Engineer: The target is a plasmid stabilization protein from an unclassified Stenotrophomonas: MTVTWKPTALEDRHRLLEAALLLAIAKPDPHLFAAAVARDESFQAEGAGLDGVATFKRGPEPGSYVYTTQDGHFVLLYSRDSGQVEIERVYPARSNWKSTV

The starting antibody Fv, numbered sequentially along each chain, is: VH: EVQLQESGPGLVKPGGSLSLSCAASGFSIENYILSWVRQTPERGLEWVAYIRFSGKTHYAPSTVKGRFTVSRDNAKNTLYLQMNSLTSEDTAVYYCAANEPVLLFFFQYWGQGTLVTVSS VL: DIQMTQSPASLSASVGDRVTITCRASENIVVVLAWYQQKPGKSPKLLVYNANKLQEGVPSRFSGSGSGTDFSLTISSLQPEDFATYYCQHGNVRTATFGSGTKLEIK

The two are predicted to dock like this:
Amino acid sequence: MTVTWKPTALEDRHRLLEAALLLAIAKPDPHLFAAAVARDESFQAEGAGLDGVATFKRGPEPGSYVYTTQDGHFVLLYSRDSGQVEIERVYPARSNWKSTV
Amino acid sequence: EVQLQESGPGLVKPGGSLSLSCAASGFSIENYILSWVRQTPERGLEWVAYIRFSGKTHYAPSTVKGRFTVSRDNAKNTLYLQMNSLTSEDTAVYYCAANEPVLLFFFQYWGQGTLVTVSS
Amino acid sequence: DIQMTQSPASLSASVGDRVTITCRASENIVVVLAWYQQKPGKSPKLLVYNANKLQEGVPSRFSGSGSGTDFSLTISSLQPEDFATYYCQHGNVRTATFGSGTKLEIK
């Protein structure tokens, strides 16, 4: 089984990094950007592990699934089909992501 | 194994147009931000445009805006730059470049460059 | 727009020397700065990103440092293959800006 990232999910990741950069400049605080980079590396690593998950939580649409990141702050929305995992979106866990799906 | 290859050199008169292409091999461009960067001895390295993996585009300030169009064809694994209304200021070596999302705004992989000459 | 000021413009050094090249941003860019090496007739090669992160395959004698407006690239023990021009670069969603370069010549 392989794991891929849809352009929508890559855009979500890139926008999270851009927002962290703007905040780090505005304070300023370089640790805010460094933390966001480390978080994105965790998205990549945890997302890559989704093909090895024995159990999975169903998402709001048929054929969709939800993974909450280990830190509890983000949700990866993904689909599974015939040995393929495709990560579709990255949302803050305490956002209105369920209403936007 | 990651390689980017620009189209061959071009000579064009002022006011003319030229289309550049950049073929990628050893990776799929689908998951990369793609960019054009140009270089002259006088002005050095100068960013021209980028196109996100989503297709959203961004261009350098007014000197290229409205004259240049960047596009990508993920099925052909190719990046394009359409250049119109060219002037002598557009003479440069043009590079294509690619980066993963985590490298944000940095140019991770570069093509070998192609010379564009705008001359009477 | 943000300007990147590199110094020195050129420099000569001997094999084994420690060399430091600097780059100053006109505004706070946090750590959003990269360093590139370009040899004559070749395209640039990414060395360092996010001020101090070494790109895969780059020798450990290269290191970057700095945050805010002042940044440096250090080569701890200069080798003959390090003859090149070095560029710093900042980028954001609106633009990418390169320094004017530092030409490093080996004596």

Analyst: All structures and changes in binding discussed here are computed predictions, not laboratory measurements.

Engineer: The first step pairs heavy-chain N31Y in CDR-H1 with light-chain N92S in CDR-L3. How does it fare?

Analyst: It ranks better than the start and becomes the reference, the design that later steps build on and are compared with. Heavy-chain Y31 rests on target L10, as the asparagine does, while light-chain position 92 has no stable contact either way. The ring may cover the leucine more fully, but neither edit can be credited alone.

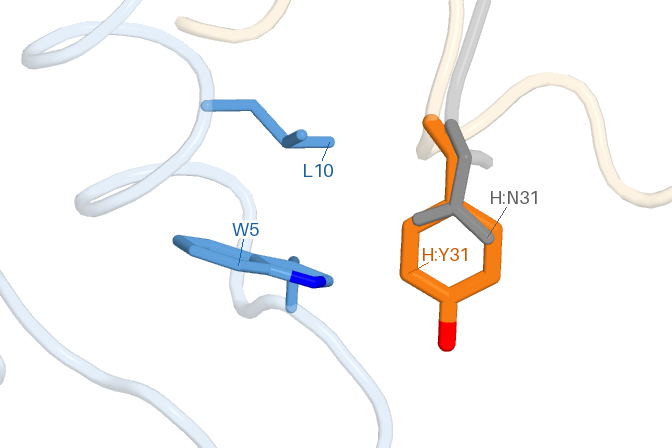
Heavy-chain N31Y with target W5 and L10, showing the old side chain in gray, the new one in orange and target residues in blue. The close-ups each come from a single predicted structure, whose polar contacts are dashed; the text follows the consensus of the predictions, so the two can differ.

Engineer: What about heavy-chain F53W in CDR-H2 with light-chain V30M in CDR-L1?

Analyst: Predicted affinity is lower, so both are dropped. Heavy-chain F53 lies across target P7, L10, E11 and H14. Tryptophan gains a hydrogen bond to E11 but leaves P7 and L10. Light-chain M30 keeps the valine's contacts with target A24, I25 and P30 and adds L21. The lost nonpolar packing at position 53 is a plausible cost, though the edits are not separated.

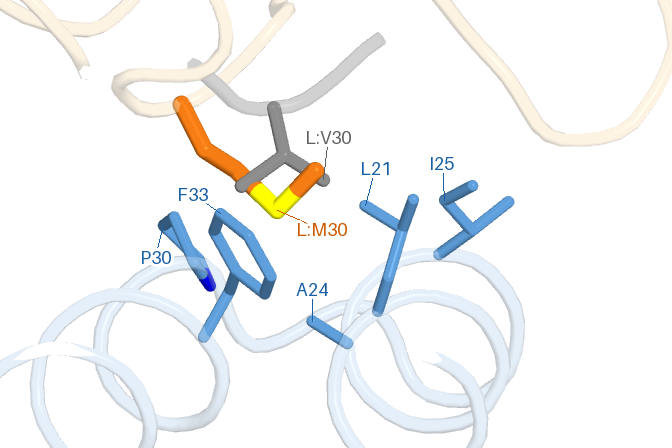
Light-chain V30M with target L21, A24, I25, P30 and F33.

Engineer: And heavy-chain R52L, in CDR-H2?

Analyst: It ranks far worse and is discarded. In the reference, the arginine forms salt bridges with target E11 and E18 and a hydrogen bond with H14. Leucine can do neither, which probably makes it a poor partner for this acidic face of the helix. The variant cannot be placed reliably, so its own contacts are unknown.

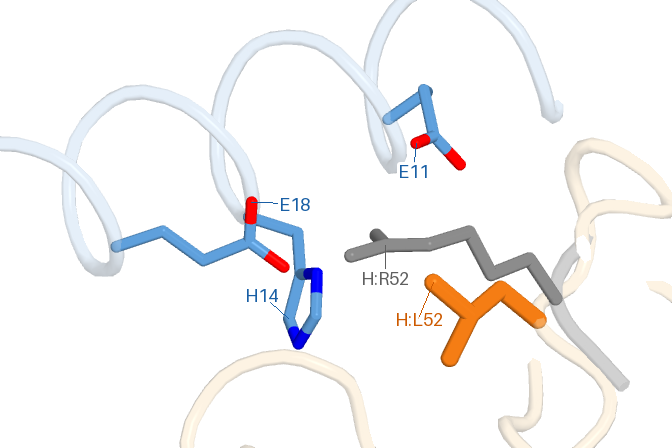
Heavy-chain R52L, laid onto the earlier design's pose, with target E11, H14 and E18.

Engineer: What does heavy-chain F53R do?

Analyst: Predicted affinity is far lower, and the reference stays. The ring that covers target P7, L10, E11 and H14 gives way to a flexible, charged chain, and no dependable pose emerges. A positive charge might seem to suit E11, but the site appears to need a flat packing surface more.

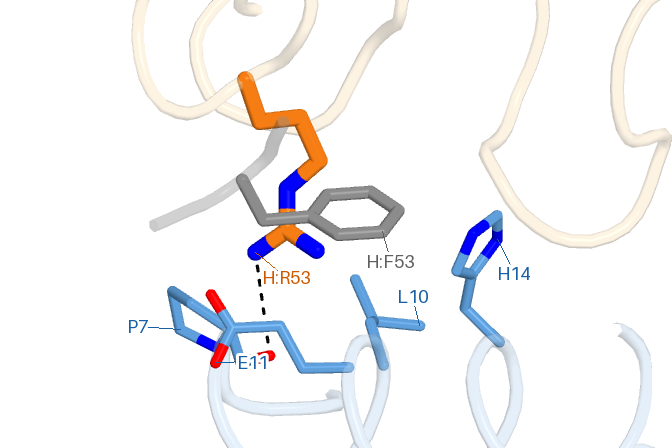
Heavy-chain F53R with target P7, L10, E11 and H14.

Engineer: How does light-chain V93P, in CDR-L3, compare?

Analyst: It ranks about the same, so valine is retained. Valine sits against target E18, whereas proline only grazes it. Weakening this contact between a nonpolar side chain and a glutamate seems to cost little.

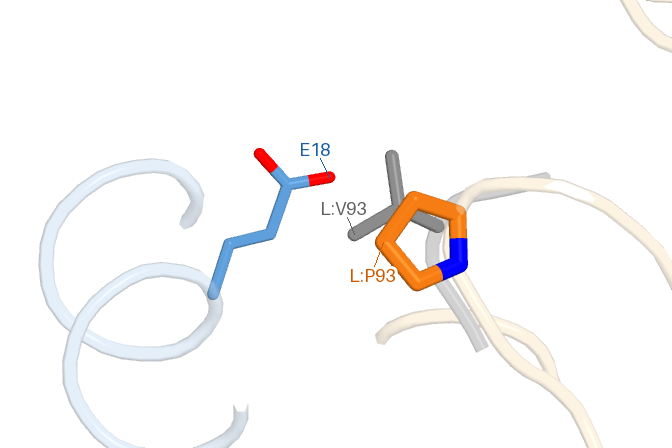
Light-chain V93P with target E18.

Engineer: Suppose heavy-chain L104D in CDR-H3 comes with light-chain N28H in CDR-L1.

Analyst: That ranks far worse, and neither is kept. Heavy-chain L104 nestles against target H14, L17 and F33, with a backbone hydrogen bond to H14, while light-chain N28 merely brushes target I25 and P28. The variant's placement is uncertain. Burying a charged aspartate against nonpolar residues is the likelier problem, but the histidine could contribute.

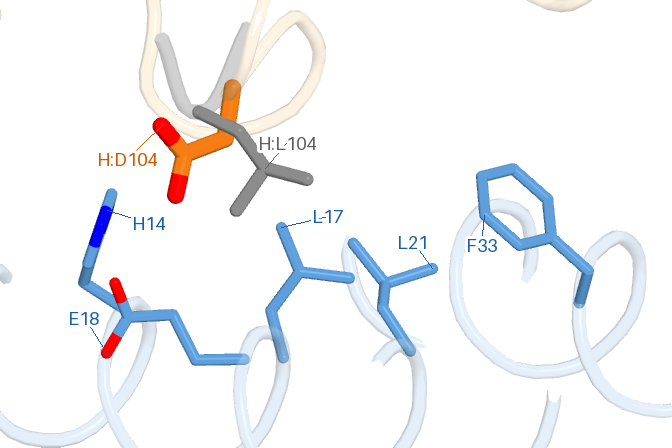
Heavy-chain L104D with target H14, L17, E18, L21 and F33.

Engineer: What happens with light-chain V32L, in CDR-L1?

Analyst: Predicted affinity is lower, so valine stays. Both side chains contact target L21 and F33, but elsewhere heavy-chain Y31 and F53 lose target L10, and heavy-chain F105 loses target H14. This suggests that the longer leucine nudges the whole binder, loosening the heavy chain's fit.

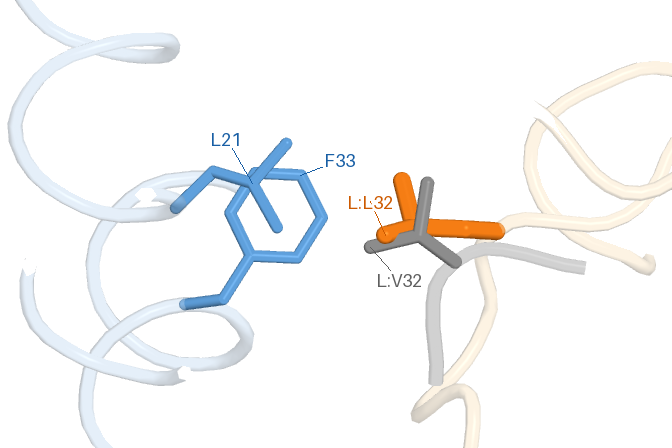
Light-chain V32L with target L21 and F33.

Engineer: And heavy-chain I33S, in CDR-H1, together with heavy-chain R52L?

Analyst: The pair ranks far worse and is set aside. It removes an isoleucine that leans on target H14, along with the arginine's polar links to E11, H14 and E18, and yields no trustworthy pose. R52L alone already causes a large drop, so the serine offers no rescue and its own effect is unclear.

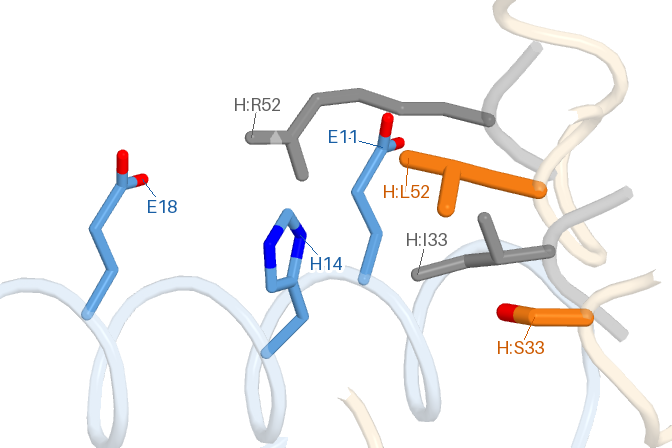
Heavy-chain R52L and I33S with target E11, H14 and E18.

Engineer: Does light-chain N28F change anything?

Analyst: Predicted affinity is essentially unchanged, and the edit is not adopted. Phenylalanine settles against target P28 and P30, where asparagine only skims I25 and P28. Aromatic rings often pair well with prolines, but the fuller contact brings no evident benefit here.

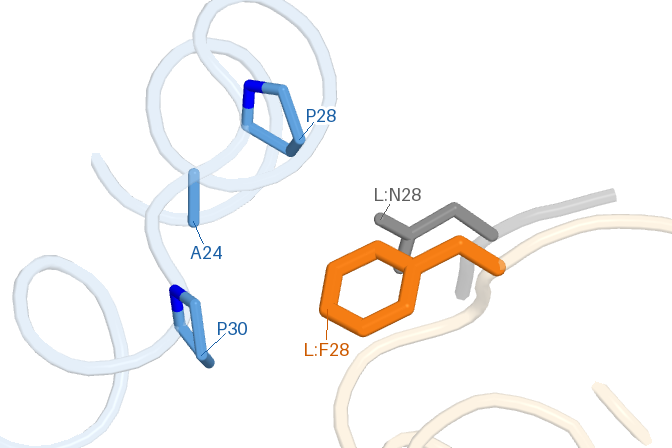
Light-chain N28F with target A24, P28 and P30.

Engineer: How about heavy-chain F53K?

Analyst: It ranks far worse, leaving the reference in place. As with arginine, the complex cannot be modelled with confidence. Both results suggest that a flexible positive side chain cannot replace the ring's packing over target P7, L10, E11 and H14.

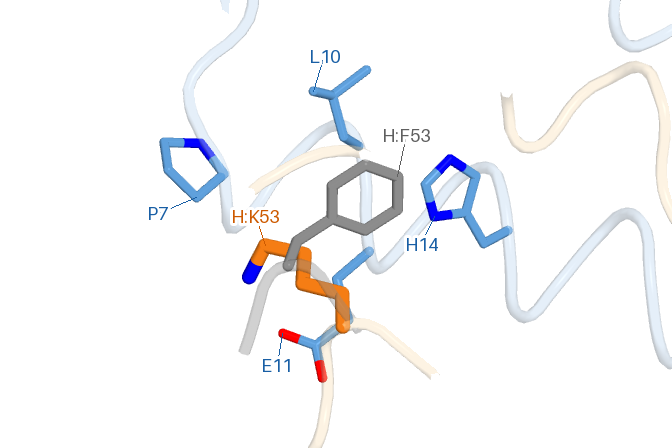
Heavy-chain F53K with target P7, L10, E11 and H14.

Engineer: Where does light-chain V30I rank?

Analyst: About level with the reference, which keeps its valine. Isoleucine meets the same target residues, A24, I25 and P30. Both side chains are branched and nonpolar, and the extra carbon seems to be tolerated without adding anything useful.

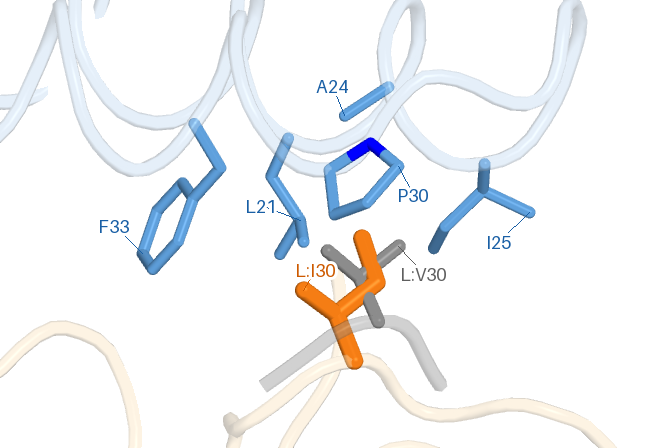
Light-chain V30I with target L21, A24, I25, P30 and F33.

Engineer: What is the result for heavy-chain F53Y?

Analyst: Predicted affinity is higher, and this becomes the reference. Tyrosine preserves the contacts with target P7, L10, E11 and H14, and heavy-chain P101 in CDR-H3 now reaches target R13. The ring keeps its shape, while the hydroxyl may suit the partly polar surroundings. No new hydrogen bond appears, so a subtle change in seating is another possible reason.

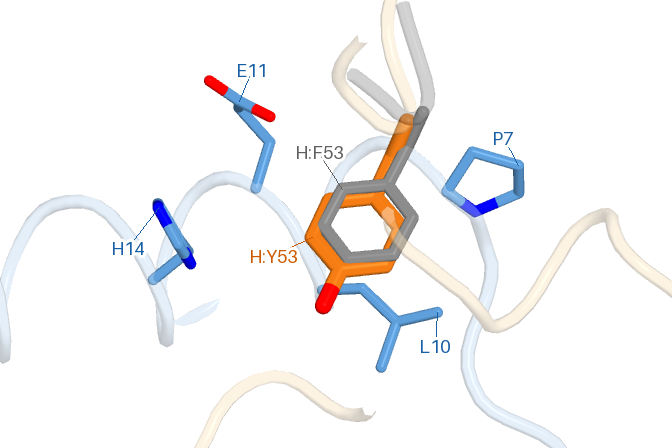
Heavy-chain F53Y with target P7, L10, E11 and H14.

Engineer: What follows from heavy-chain Y53K with light-chain V30M?

Analyst: Far lower predicted affinity, so neither carries forward. The edits replace the ring on target P7, L10, E11 and H14 and the valine on A24, I25 and P30, and the new arrangement is too uncertain to read. Lysine is the main suspect, given its earlier result alone at this position.

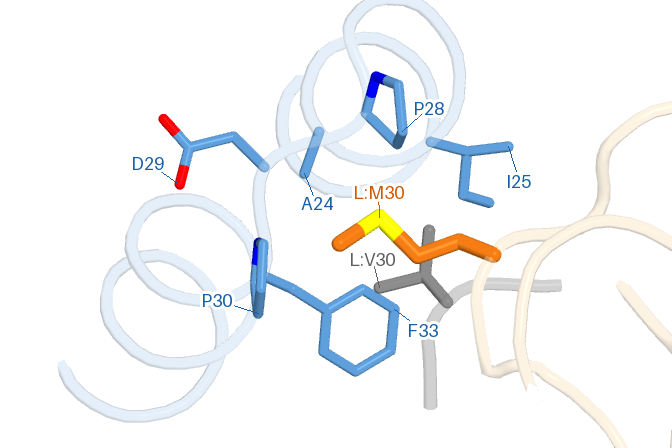
Light-chain V30M with target A24, I25, P28, D29, P30 and F33.

Engineer: And heavy-chain Y31S with light-chain V31L, in CDR-L1?

Analyst: This step ranks better, and both edits enter the reference. Light-chain L31 keeps the valine's contact with target F33 and adds P30, while heavy-chain S31 hardly reaches the L10 that tyrosine covers. Light-chain V30 gains target P28 and F33, and heavy-chain L104 gains E18. In exchange, heavy-chain I33 and Y53 lose target H14, and heavy-chain R52 loses its salt bridge to E18. Fuller nonpolar packing around target P30 and F33 may outweigh those losses, though each edit's share is unknown.

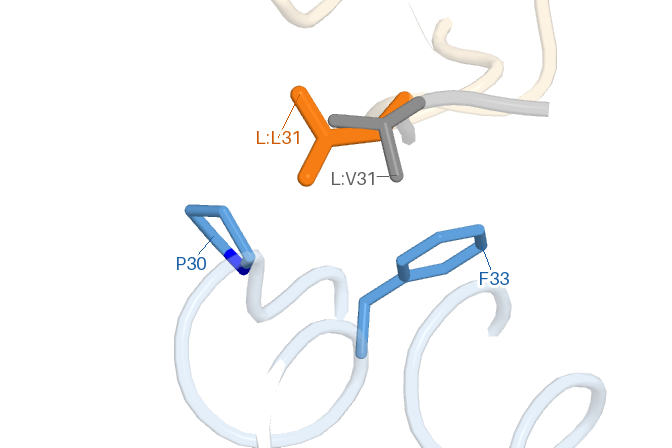
Light-chain V31L with target P30 and F33.

Engineer: How do heavy-chain K56E in CDR-H2 and light-chain R94K in CDR-L3 do together?

Analyst: Predicted affinity is lower, and the reference holds. Neither original residue has a lasting target contact, nor does light-chain K94. Heavy-chain E56, however, puts a negative charge near target E11. Repulsion could explain the decline, even though heavy-chain Y53 regains target H14.

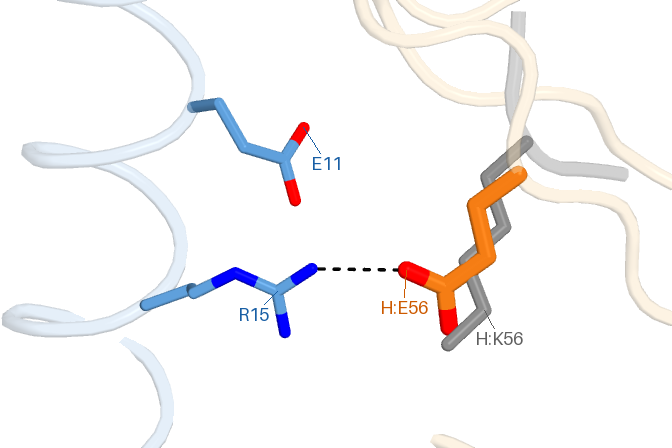
Heavy-chain K56E with target E11 and R15.

Engineer: What if heavy-chain K56E comes with heavy-chain L34M, in CDR-H1, instead?

Analyst: That also ranks worse and is dropped. Position 34 has no persistent target contact with either side chain. Heavy-chain E56 forms a salt bridge with target R15 but remains close to E11. Heavy-chain I33 regains target H14, while heavy-chain S54 loses a hydrogen bond to E11 and heavy-chain P101 leaves R13. The two steps point to the shared glutamate, although it is never tested alone.

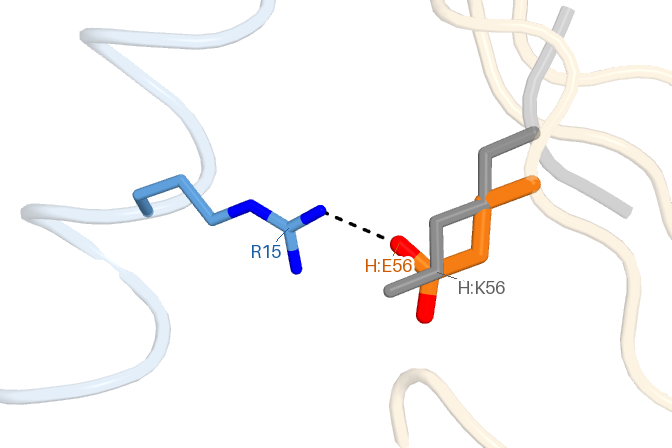
Heavy-chain K56E with target R15.

Engineer: What does heavy-chain S54L, in CDR-H2, give?

Analyst: Higher predicted affinity, making it the new reference. Serine touches target E11 and hydrogen-bonds to it, including through the backbone. Leucine gives up those bonds but spreads over target P7, T8 and E11, and heavy-chain Y53 recovers H14. Surface hydrogen bonds compete with water, so covering more of this helix may be worth more than keeping them.

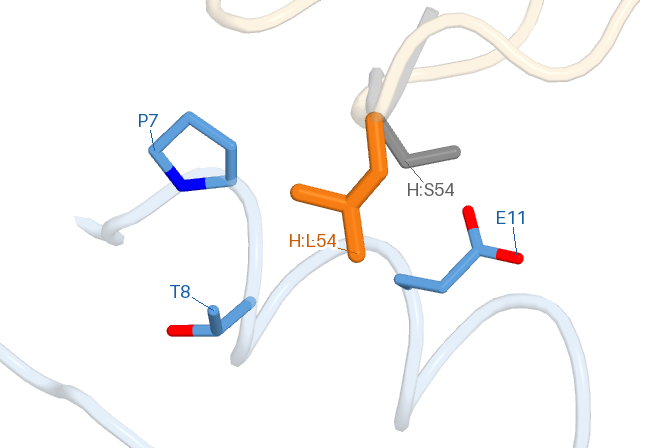
Heavy-chain S54L with target P7, T8 and E11.

Engineer: And heavy-chain L54D?

Analyst: It ranks worse, so leucine remains. Aspartate holds none of the leucine's contacts with target P7, T8 and E11. Heavy-chain R52 loses its E11 salt bridge and its H14 contact, and heavy-chain Y53 leaves P7. That tyrosine picks up target E11 and a hydrogen bond to H14, and heavy-chain P101 also meets H14, but these gains apparently fall short. An acid probably fits poorly beside target E11.

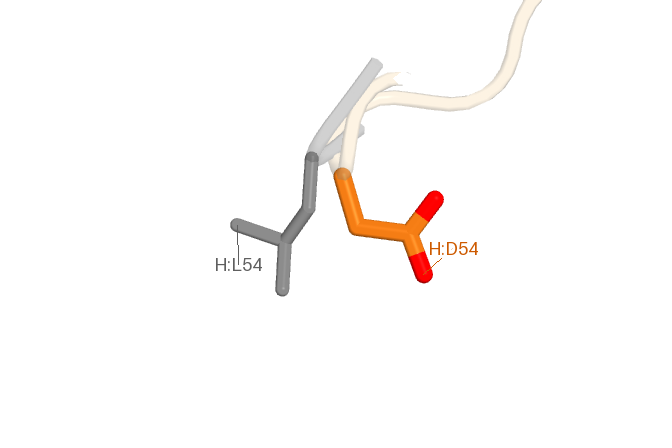
Heavy-chain L54D, with the old binder laid onto the new pose.

Engineer: Which design is best overall?

Analyst: The one carrying heavy-chain N31S, F53Y and S54L with light-chain V31L and N92S. It ranks far better than the start, and its interface is predicted with confidence.

Its sequence is: VH: EVQLQESGPGLVKPGGSLSLSCAASGFSIESYILSWVRQTPERGLEWVAYIRYLGKTHYAPSTVKGRFTVSRDNAKNTLYLQMNSLTSEDTAVYYCAANEPVLLFFFQYWGQGTLVTVSS VL: DIQMTQSPASLSASVGDRVTITCRASENIVLVLAWYQQKPGKSPKLLVYNANKLQEGVPSRFSGSGSGTDFSLTISSLQPEDFATYYCQHGSVRTATFGSGTKLEIK

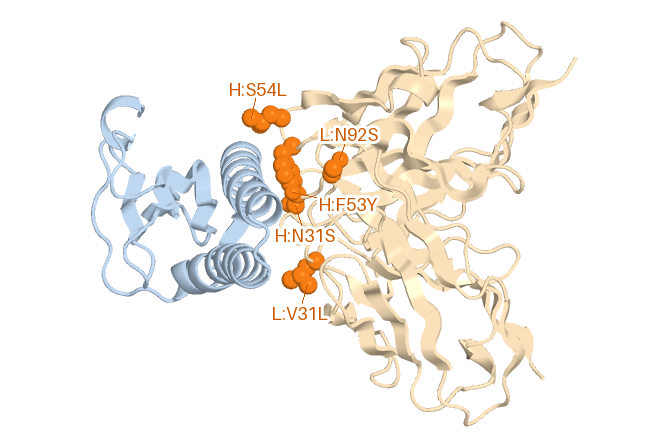
The whole final complex, with the target in pale blue, the binder in pale orange and side chains that differ from the start as orange spheres.

Engineer: What does this target want from a binder?

Analyst: The predictions favor a CDR-H2 that combines one well-placed charge with packing along the target helix. That means heavy-chain R52 paired with target E11, a single aromatic ring at heavy-chain 53, preferably tyrosine, over target P7, L10 and H14, and leucine at heavy-chain 54 against target P7, T8 and E11.

Further along, they favor nonpolar side chains. Heavy-chain L104 lies on target H14, L17, E18 and L21, while light-chain V30, L31 and V32 cover the patch formed by target I25, P28, P30 and F33. Size matters there: valine ranks better than leucine at light-chain 32, whereas valine and isoleucine rank alike at 30. The tested swaps of light-chain N28F and V93P make little difference. Light-chain K53 also forms a salt bridge with target E41, though no edit tests its value.

The predictions argue against replacing heavy-chain R52 with leucine or putting lysine or arginine at heavy-chain 53. They also disfavor an acid at heavy-chain 54 and, on the evidence of paired edits only, at heavy-chain 56 near target E11 or at heavy-chain 104 against the nonpolar patch.